# Side chains at the interface: a minibinder against a bacterial glyoxalase-family protein

The target is a bacterial glyoxalase/bleomycin resistance protein/dioxygenase: MNIAMHFEIPVTDMTRAIGFYSRVFGITFERAEIDGNEMALFPLSEGGEGCSGALVRGETYVPSLDGTRIYLAVADIEQVMASALLAGAQRLYPVTRVGDTIRVAEFQDPEGNRIALQETARR

The starting design is a 76-residue minibinder: MSEDEKKVAEMKAKAEEILKAAREAGLEASGKVSANPVFDSVTGERYLPHIVYLQFYDPKTGEYSDIVLAYEELLN

Folding the sequences together gives this model.
Amino acid sequence: MNIAMHFEIPVTDMTRAIGFYSRVFGITFERAEIDGNEMALFPLSEGGEGCSGALVRGETYVPSLDGTRIYLAVADIEQVMASALLAGAQRLYPVTRVGDTIRVAEFQDPEGNRIALQETARR
Amino acid sequence: MSEDEKKVAEMKAKAEEILKAAREAGLEASGKVSANPVFDSVTGERYLPHIVYLQFYDPKTGEYSDIVLAYEELLN
């Protein structure tokens, strides 16, 4: 059992953040409010690999380059990096092979977070 | 040849010129072409961003850089 159940990406401008992540990852968000915080929910796939999460705007949700690093799964890491940079992200770590089947990269999103990407090749 | 195809060809030719100049200047350089449809959930538009991602490494400074070239084709 993988112990991560949920992730949250702090944002300061929810419209800007939704626009960025929608275009970069090709996803559509569902808006919600939970415990007084504004939320945009990433799609959730029941029984799928990994976990889902949210973009969150709230008093204690502060974008940062520091701390815990989240690796988001991508099918084509160069395409996602390029889309991110085109949409206003800054490259922090180039597309780099880590072992036989894994490549990673990192960018700073327009909110100020360090976001990592992982591409895992089939076999 | 459609206008979209002409724009994409022009973009790719520019990318090749940039790669050649970078390599002549002593950089390690690579490029990847992609075109995957996207939906912009804020504007409701569908489009096809034709992207060339260029990555450079300067072994003298240890610094990385990149250039993104793009042409966005609006899909109906």

The binder lays a β-sheet across two helical stretches of the target. Target residues M81, A82, L85 and L86 form a nonpolar patch, with acidic D76 and E78 nearby. The other helical stretch presents T15, I18, S22 and R23, while R91 on a strand and P94 and V95 in a loop extend the site.

No experiment stands behind the structures or binding outcomes here; both are computed predictions. Each candidate makes replacements in the best binder so far, called the reference, and is compared with it.

## Candidate 1

With Y to E at position 64 and E to D at position 72, the modelled interaction gets weaker. On the binder's fourth strand, Y64 rests against target P94 and makes a backbone hydrogen bond to target R91, while E72 forms a salt bridge with target R23. Losing the ring or shortening the acid could each hurt, but the candidate has no reliable placement from which to read new contacts.

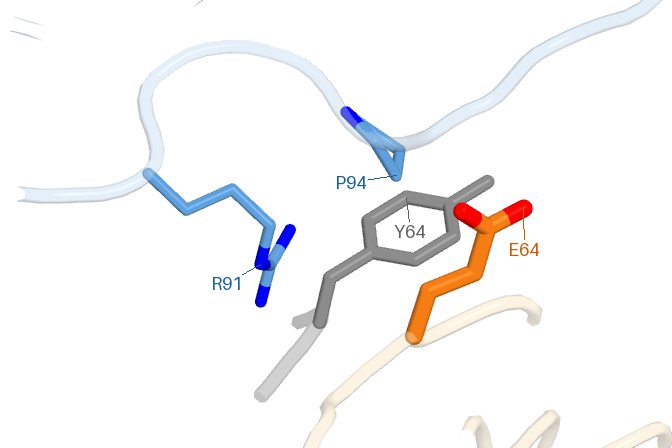
Y to E at position 64, with the old side chain gray, the new one orange, and target R91 and P94 blue. Dashes in these pictures mark polar contacts in a single prediction; the text follows the consensus of the predictions, so the two can differ.

## Candidate 2

D to R at position 40 and S to M at position 65 weaken the modelled interaction. Binder D40 lies against target R23, whereas S65 only grazes target R91. The new pose is uncertain, but bringing two arginines together may cause repulsion.

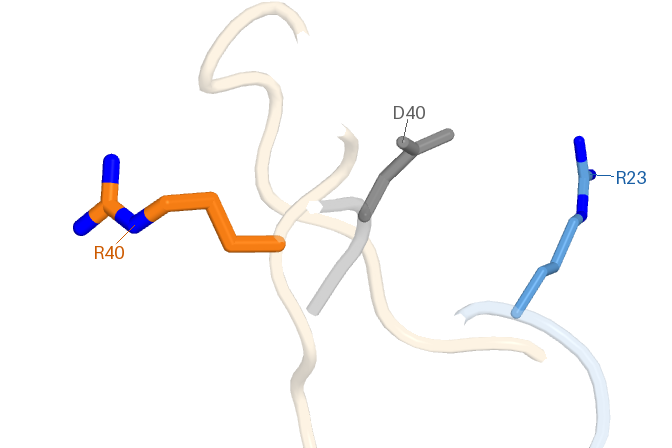
D to R at position 40, beside target R23.

## Candidate 3

K to T at position 32, D to Y at position 40 and D to P at position 66 make the modelled interaction much weaker, with no dependable pose. Binder K32 pairs with target D76 and E78, and binder D66 with target R91. Both charges disappear, as does the acid beside target R23. Proline, lacking a backbone NH, may also disrupt the fourth strand.

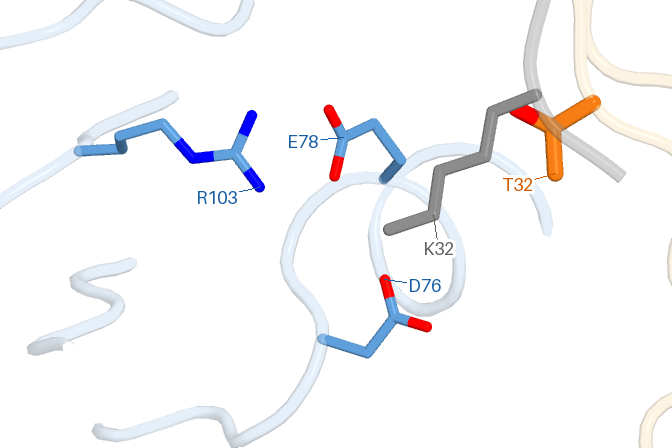
K to T at position 32, overlaid on the reference pose near target D76, E78 and R103.

## Candidate 4

This candidate combines S to T at position 41, Y to D at position 64 and D to T at position 66, and the modelled interaction is far weaker. Its placement is unresolved. Threonine could in principle keep binder S41's hydrogen bond to target S22, so the likelier costs are the ring on target P94 and the salt bridge to target R91.

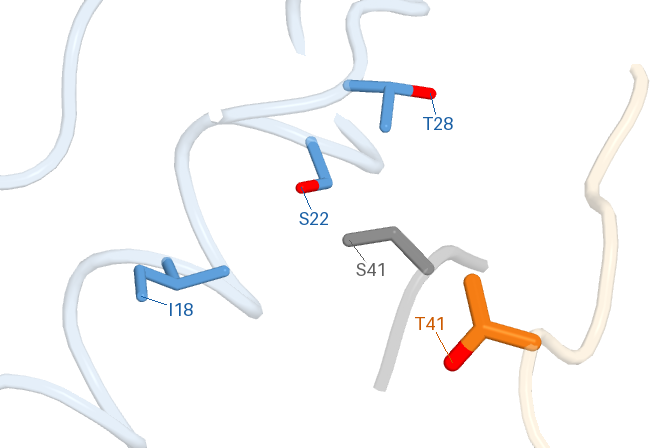
S to T at position 41, laid onto the reference pose by target I18, S22 and T28.

## Candidate 5

After S to H at position 34 and I to Y at position 51, the modelled interaction weakens. Binder S34 sits against target Q79, and binder I51 against target A82. Larger rings may crowd the space between sheet and helix, although no trustworthy pose confirms this.

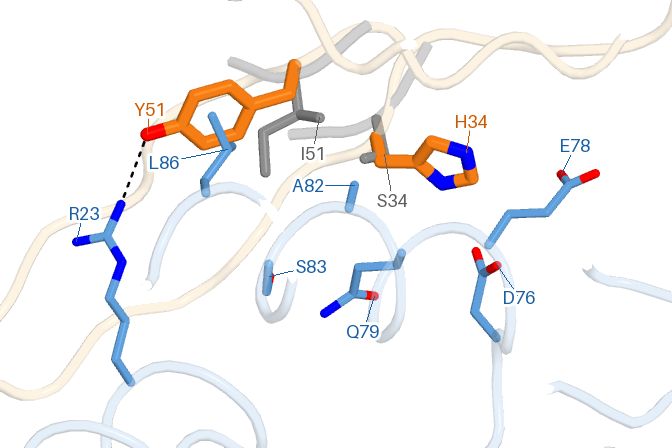
I to Y at position 51 and S to H at position 34, with target Q79, A82 and L86 among those drawn.

## Candidate 6

F to Y at position 39, S to E at position 41 and Y to P at position 64 greatly weaken the modelled interaction, leaving the pose in doubt. Binder F39 only brushes target S22 and T28, while S41 hydrogen-bonds to S22. Glutamate may fit poorly there, and proline removes the ring from target P94 while possibly distorting its own strand.

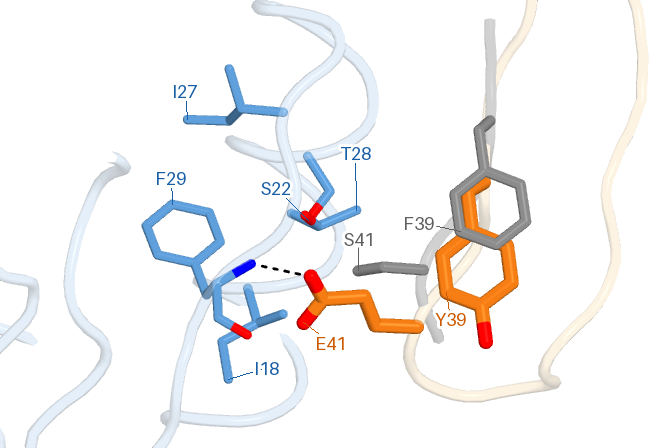
S to E at position 41 and F to Y at position 39, near target I18, S22 and T28.

## Candidate 7

With K to E at position 32 and Y to R at position 53, the modelled interaction becomes much weaker. The first puts an acid where the binder's lysine pairs with target D76 and E78. The second puts a charge where its tyrosine covers target M81 and A82. Both look chemically mismatched, though no firm pose emerges to separate them.

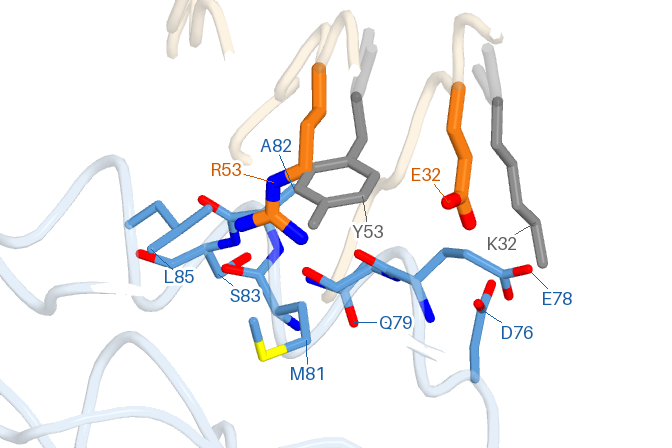
Y to R at position 53 and K to E at position 32, on the reference pose with target D76, E78, M81 and A82.

## Candidate 8

The replacements are S to K at position 41, Y to W at position 47 and Y to I at position 53, and the modelled interaction weakens sharply. The binder gives up hydroxyls at its hydrogen-bonding contacts with target S22 and R23, plus the ring over target M81 and A82. New contacts cannot be assigned, but isoleucine may lack that ring's reach.

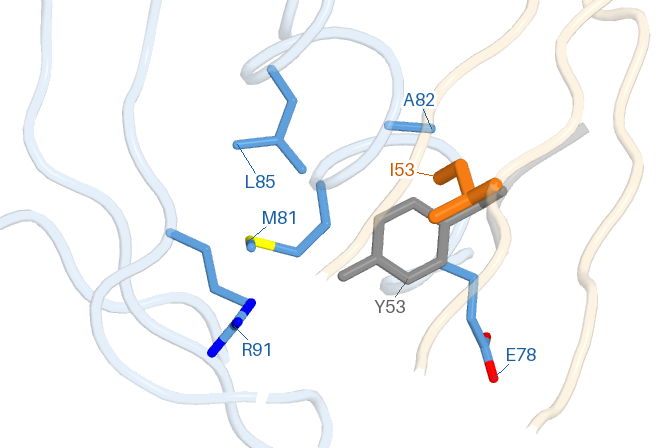
Y to I at position 53, superimposed on the reference pose near target M81, A82 and L85.

## Candidate 9

D to E at position 66 and A to F at position 70 give a far weaker modelled interaction and no settled pose. Glutamate keeps the charge that pairs with target R91, but its length may spoil the geometry. Binder A70 already touches target L86, so phenylalanine may have too little room.

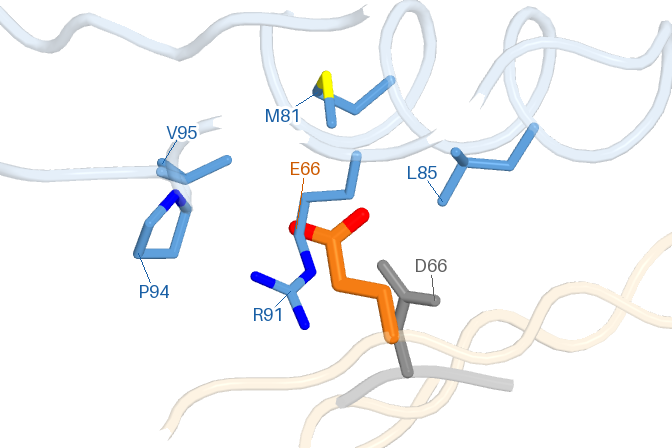
D to E at position 66, placed on the reference pose near target L85 and R91.

## Candidate 10

Pairing Y to F at position 47 with Y to D at position 64 makes the modelled interaction much weaker. Phenylalanine has no hydroxyl to offer target R23, and aspartate is a poor substitute for a ring against target P94. The pose is unreliable, and either loss could matter.

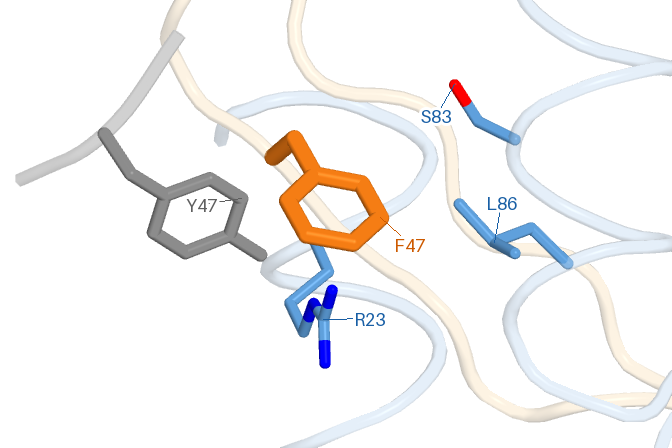
Y to F at position 47, overlaid on the reference pose with target R23, S83 and L86.

## Candidate 11

D to S at position 4 and S to P at position 41 leave the modelled interaction about the same, so neither is kept. Binder position 4, in the helix, makes no lasting target contact. In the loop, P41 rests on target S22 in place of serine's hydrogen bond, suggesting that bond is dispensable. Binder I51 gains contact with target L86, while D40 loses it with target R23.

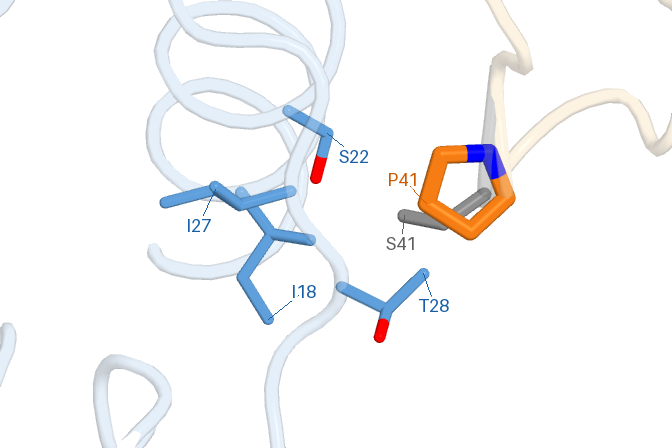
S to P at position 41, beside target I18, S22, I27 and T28.

## Candidate 12

With S to P at position 41 and Q to L at position 55, the modelled interaction is essentially unchanged. Binder P41 again meets target S22, and L55 settles against target V95, which glutamine only skims. Gains, including a hydrogen bond from binder Y53 to the V95 backbone, may be offset by losses such as K32's salt bridge to target E78. The starting design remains the reference.

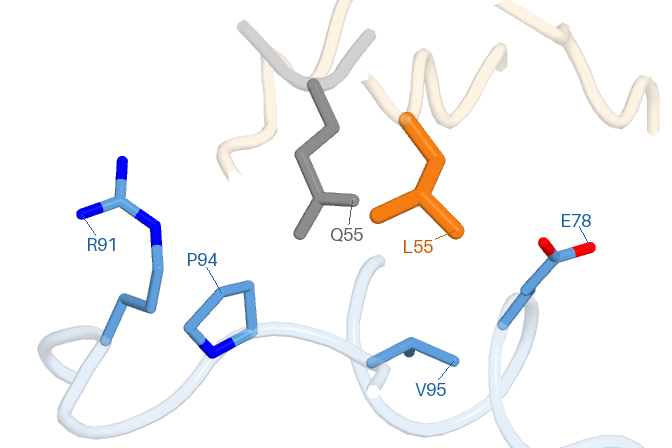
Q to L at position 55, near target E78, R91, P94 and V95.

## Candidate 13

I to V at position 51 and Q to S at position 55 weaken the modelled interaction greatly. Both shorten side chains on the binder's third strand, one touching target A82 and the other grazing target P94 and V95. Packing may loosen, but without a credible pose the size of the drop is unexplained.

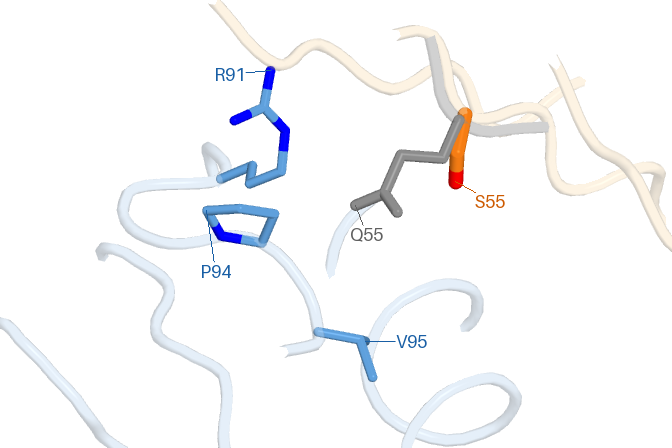
Q to S at position 55, laid onto the reference pose by target R91, P94 and V95.

## Candidate 14

After Y to R at position 57 and S to E at position 65, the modelled interaction gets stronger. Binder position 57 has no steady target contact before or after, and E65, like serine, only brushes target R91. Attraction to that arginine may help, as may binder I51's new contact with target L86, but neither clearly explains the gain. This candidate becomes the reference.

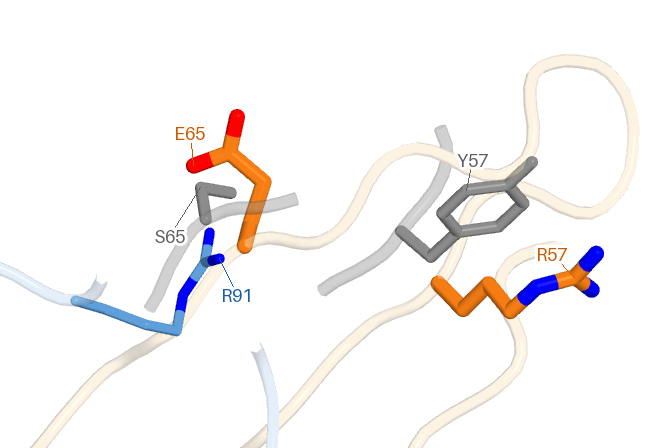
S to E at position 65 and Y to R at position 57, with target R91.

## Candidate 15

L to V at position 19, G to S at position 31 and Y to F at position 64 strengthen the modelled interaction, and all are carried forward. Only position 64 steadily touches the target: F64 lies against both R91 and P94, without the earlier backbone hydrogen bond.

Relative to the reference, binder Y53 gains packing with target M81 and L85, and binder V42 with target T15. Binder K32 loses its salt bridge to target E78, and Q55 its hydrogen bond to the target's V95 backbone. Better packing may outweigh these polar losses, though no single replacement can be credited.

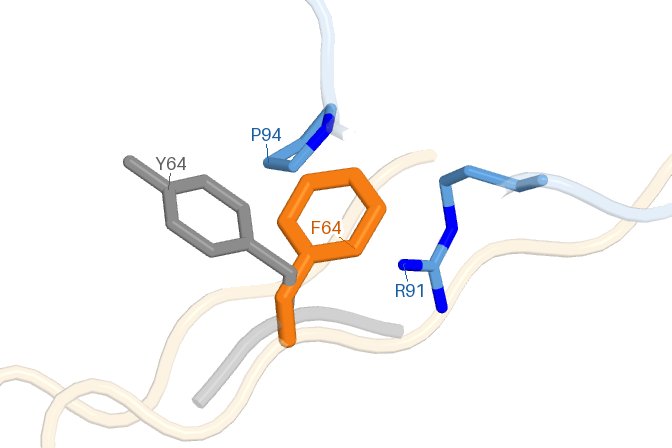
Y to F at position 64, beside target R91 and P94.

## Candidate 16

With F to N at position 39 and V to I at position 42, the modelled interaction gets weaker, and the reference stands. Binder N39 grazes target S22, where F39 now has no steady contact, and I42 meets target T15 as valine does. Binder K32 even regains its salt bridge with target E78, so the contacts do not explain the decline.

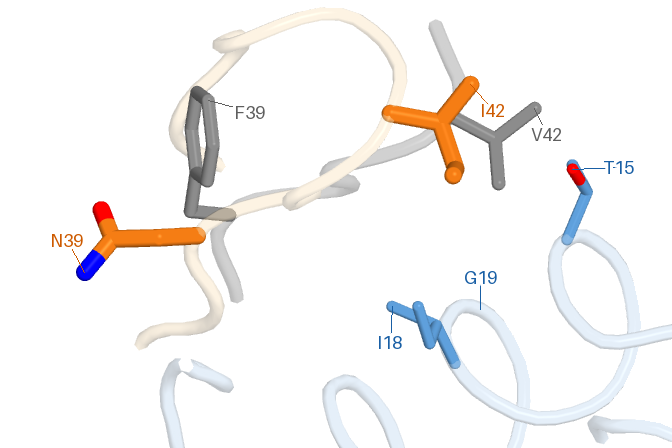
V to I at position 42 and F to N at position 39, near target T15, I18 and G19.

## Candidate 17

S to P at position 41 and A to Y at position 70 leave the modelled interaction far weaker and the pose undetermined. Binder S41 now only skims target I18 and S22, and proline is tolerated there in candidates 11 and 12. Suspicion therefore falls on tyrosine crowding target L86, echoing candidate 9.

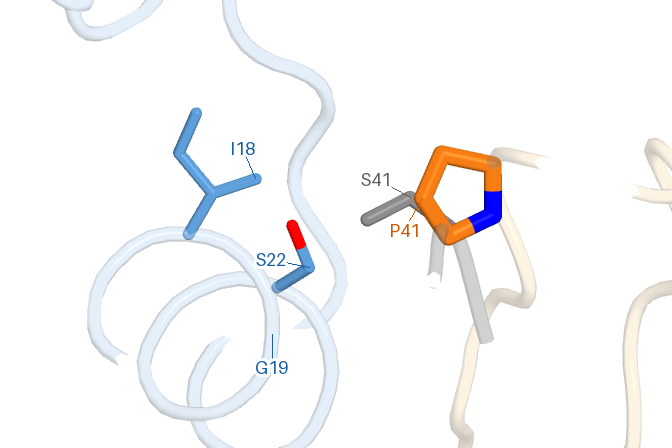
S to P at position 41, set on the reference pose with target I18, G19 and S22.

## Candidate 18

N to P at position 36 and I to A at position 67 make the modelled interaction stronger, and both are kept. Binder P36 sits against target Q79, which asparagine scarcely reaches, and may also stiffen its loop. Position 67 has no steady target contact in either form, but an indirect contribution remains possible.

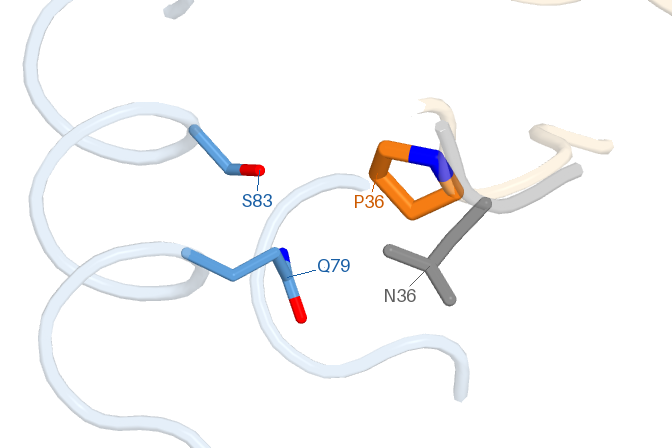
N to P at position 36, beside target Q79 and S83.

## The resulting design

Candidate 18 is the best overall, with a modelled interaction far stronger than the starting design's and a confidently predicted interface. It carries the replacements from candidates 14, 15 and 18.

Its sequence is: MSEDEKKVAEMKAKAEEIVKAAREAGLEASSKVSAPPVFDSVTGERYLPHIVYLQFRDPKTGEFEDAVLAYEELLN

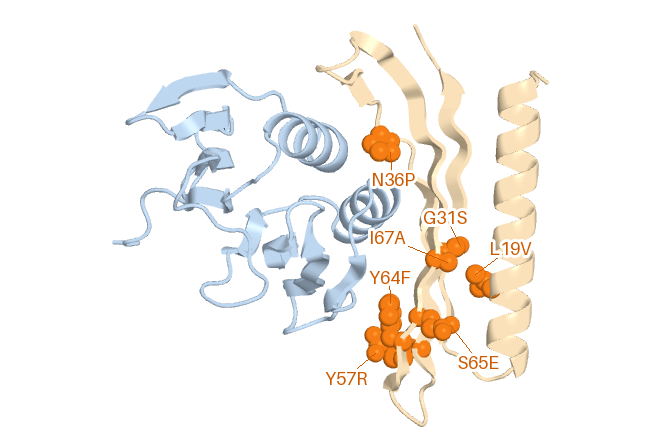
The final complex, with the target pale blue, the binder pale orange, and side chains that differ from the start as orange spheres.

## What this target wants from a binder

The predictions favor a closely fitted nonpolar center. Binder Y53 spreads its ring over target E78, M81, A82 and L85, binder V68 meets target A82 and L85, and binder I51 and the small A70 share target L86. Farther out, they favor an aromatic ring at position 64 against target R91 and P94, compact S34 and P36 against target Q79, and valines at 38 and 42 against target R23 and T15.

Around this center, the favored design complements the target's charges. Binder K32 pairs with target D76, D66 with target R91, and E72 with target R23, while binder Y47 and Q55 hydrogen-bond to target R23 and E78, respectively.

The predictions disfavor candidates with bulky rings at position 70, a resized residue at 51, no aromatic ring at 53 or 64, or altered charge or length at the salt bridges. Because every replacement is tested alongside others, these preferences are inferences from combinations.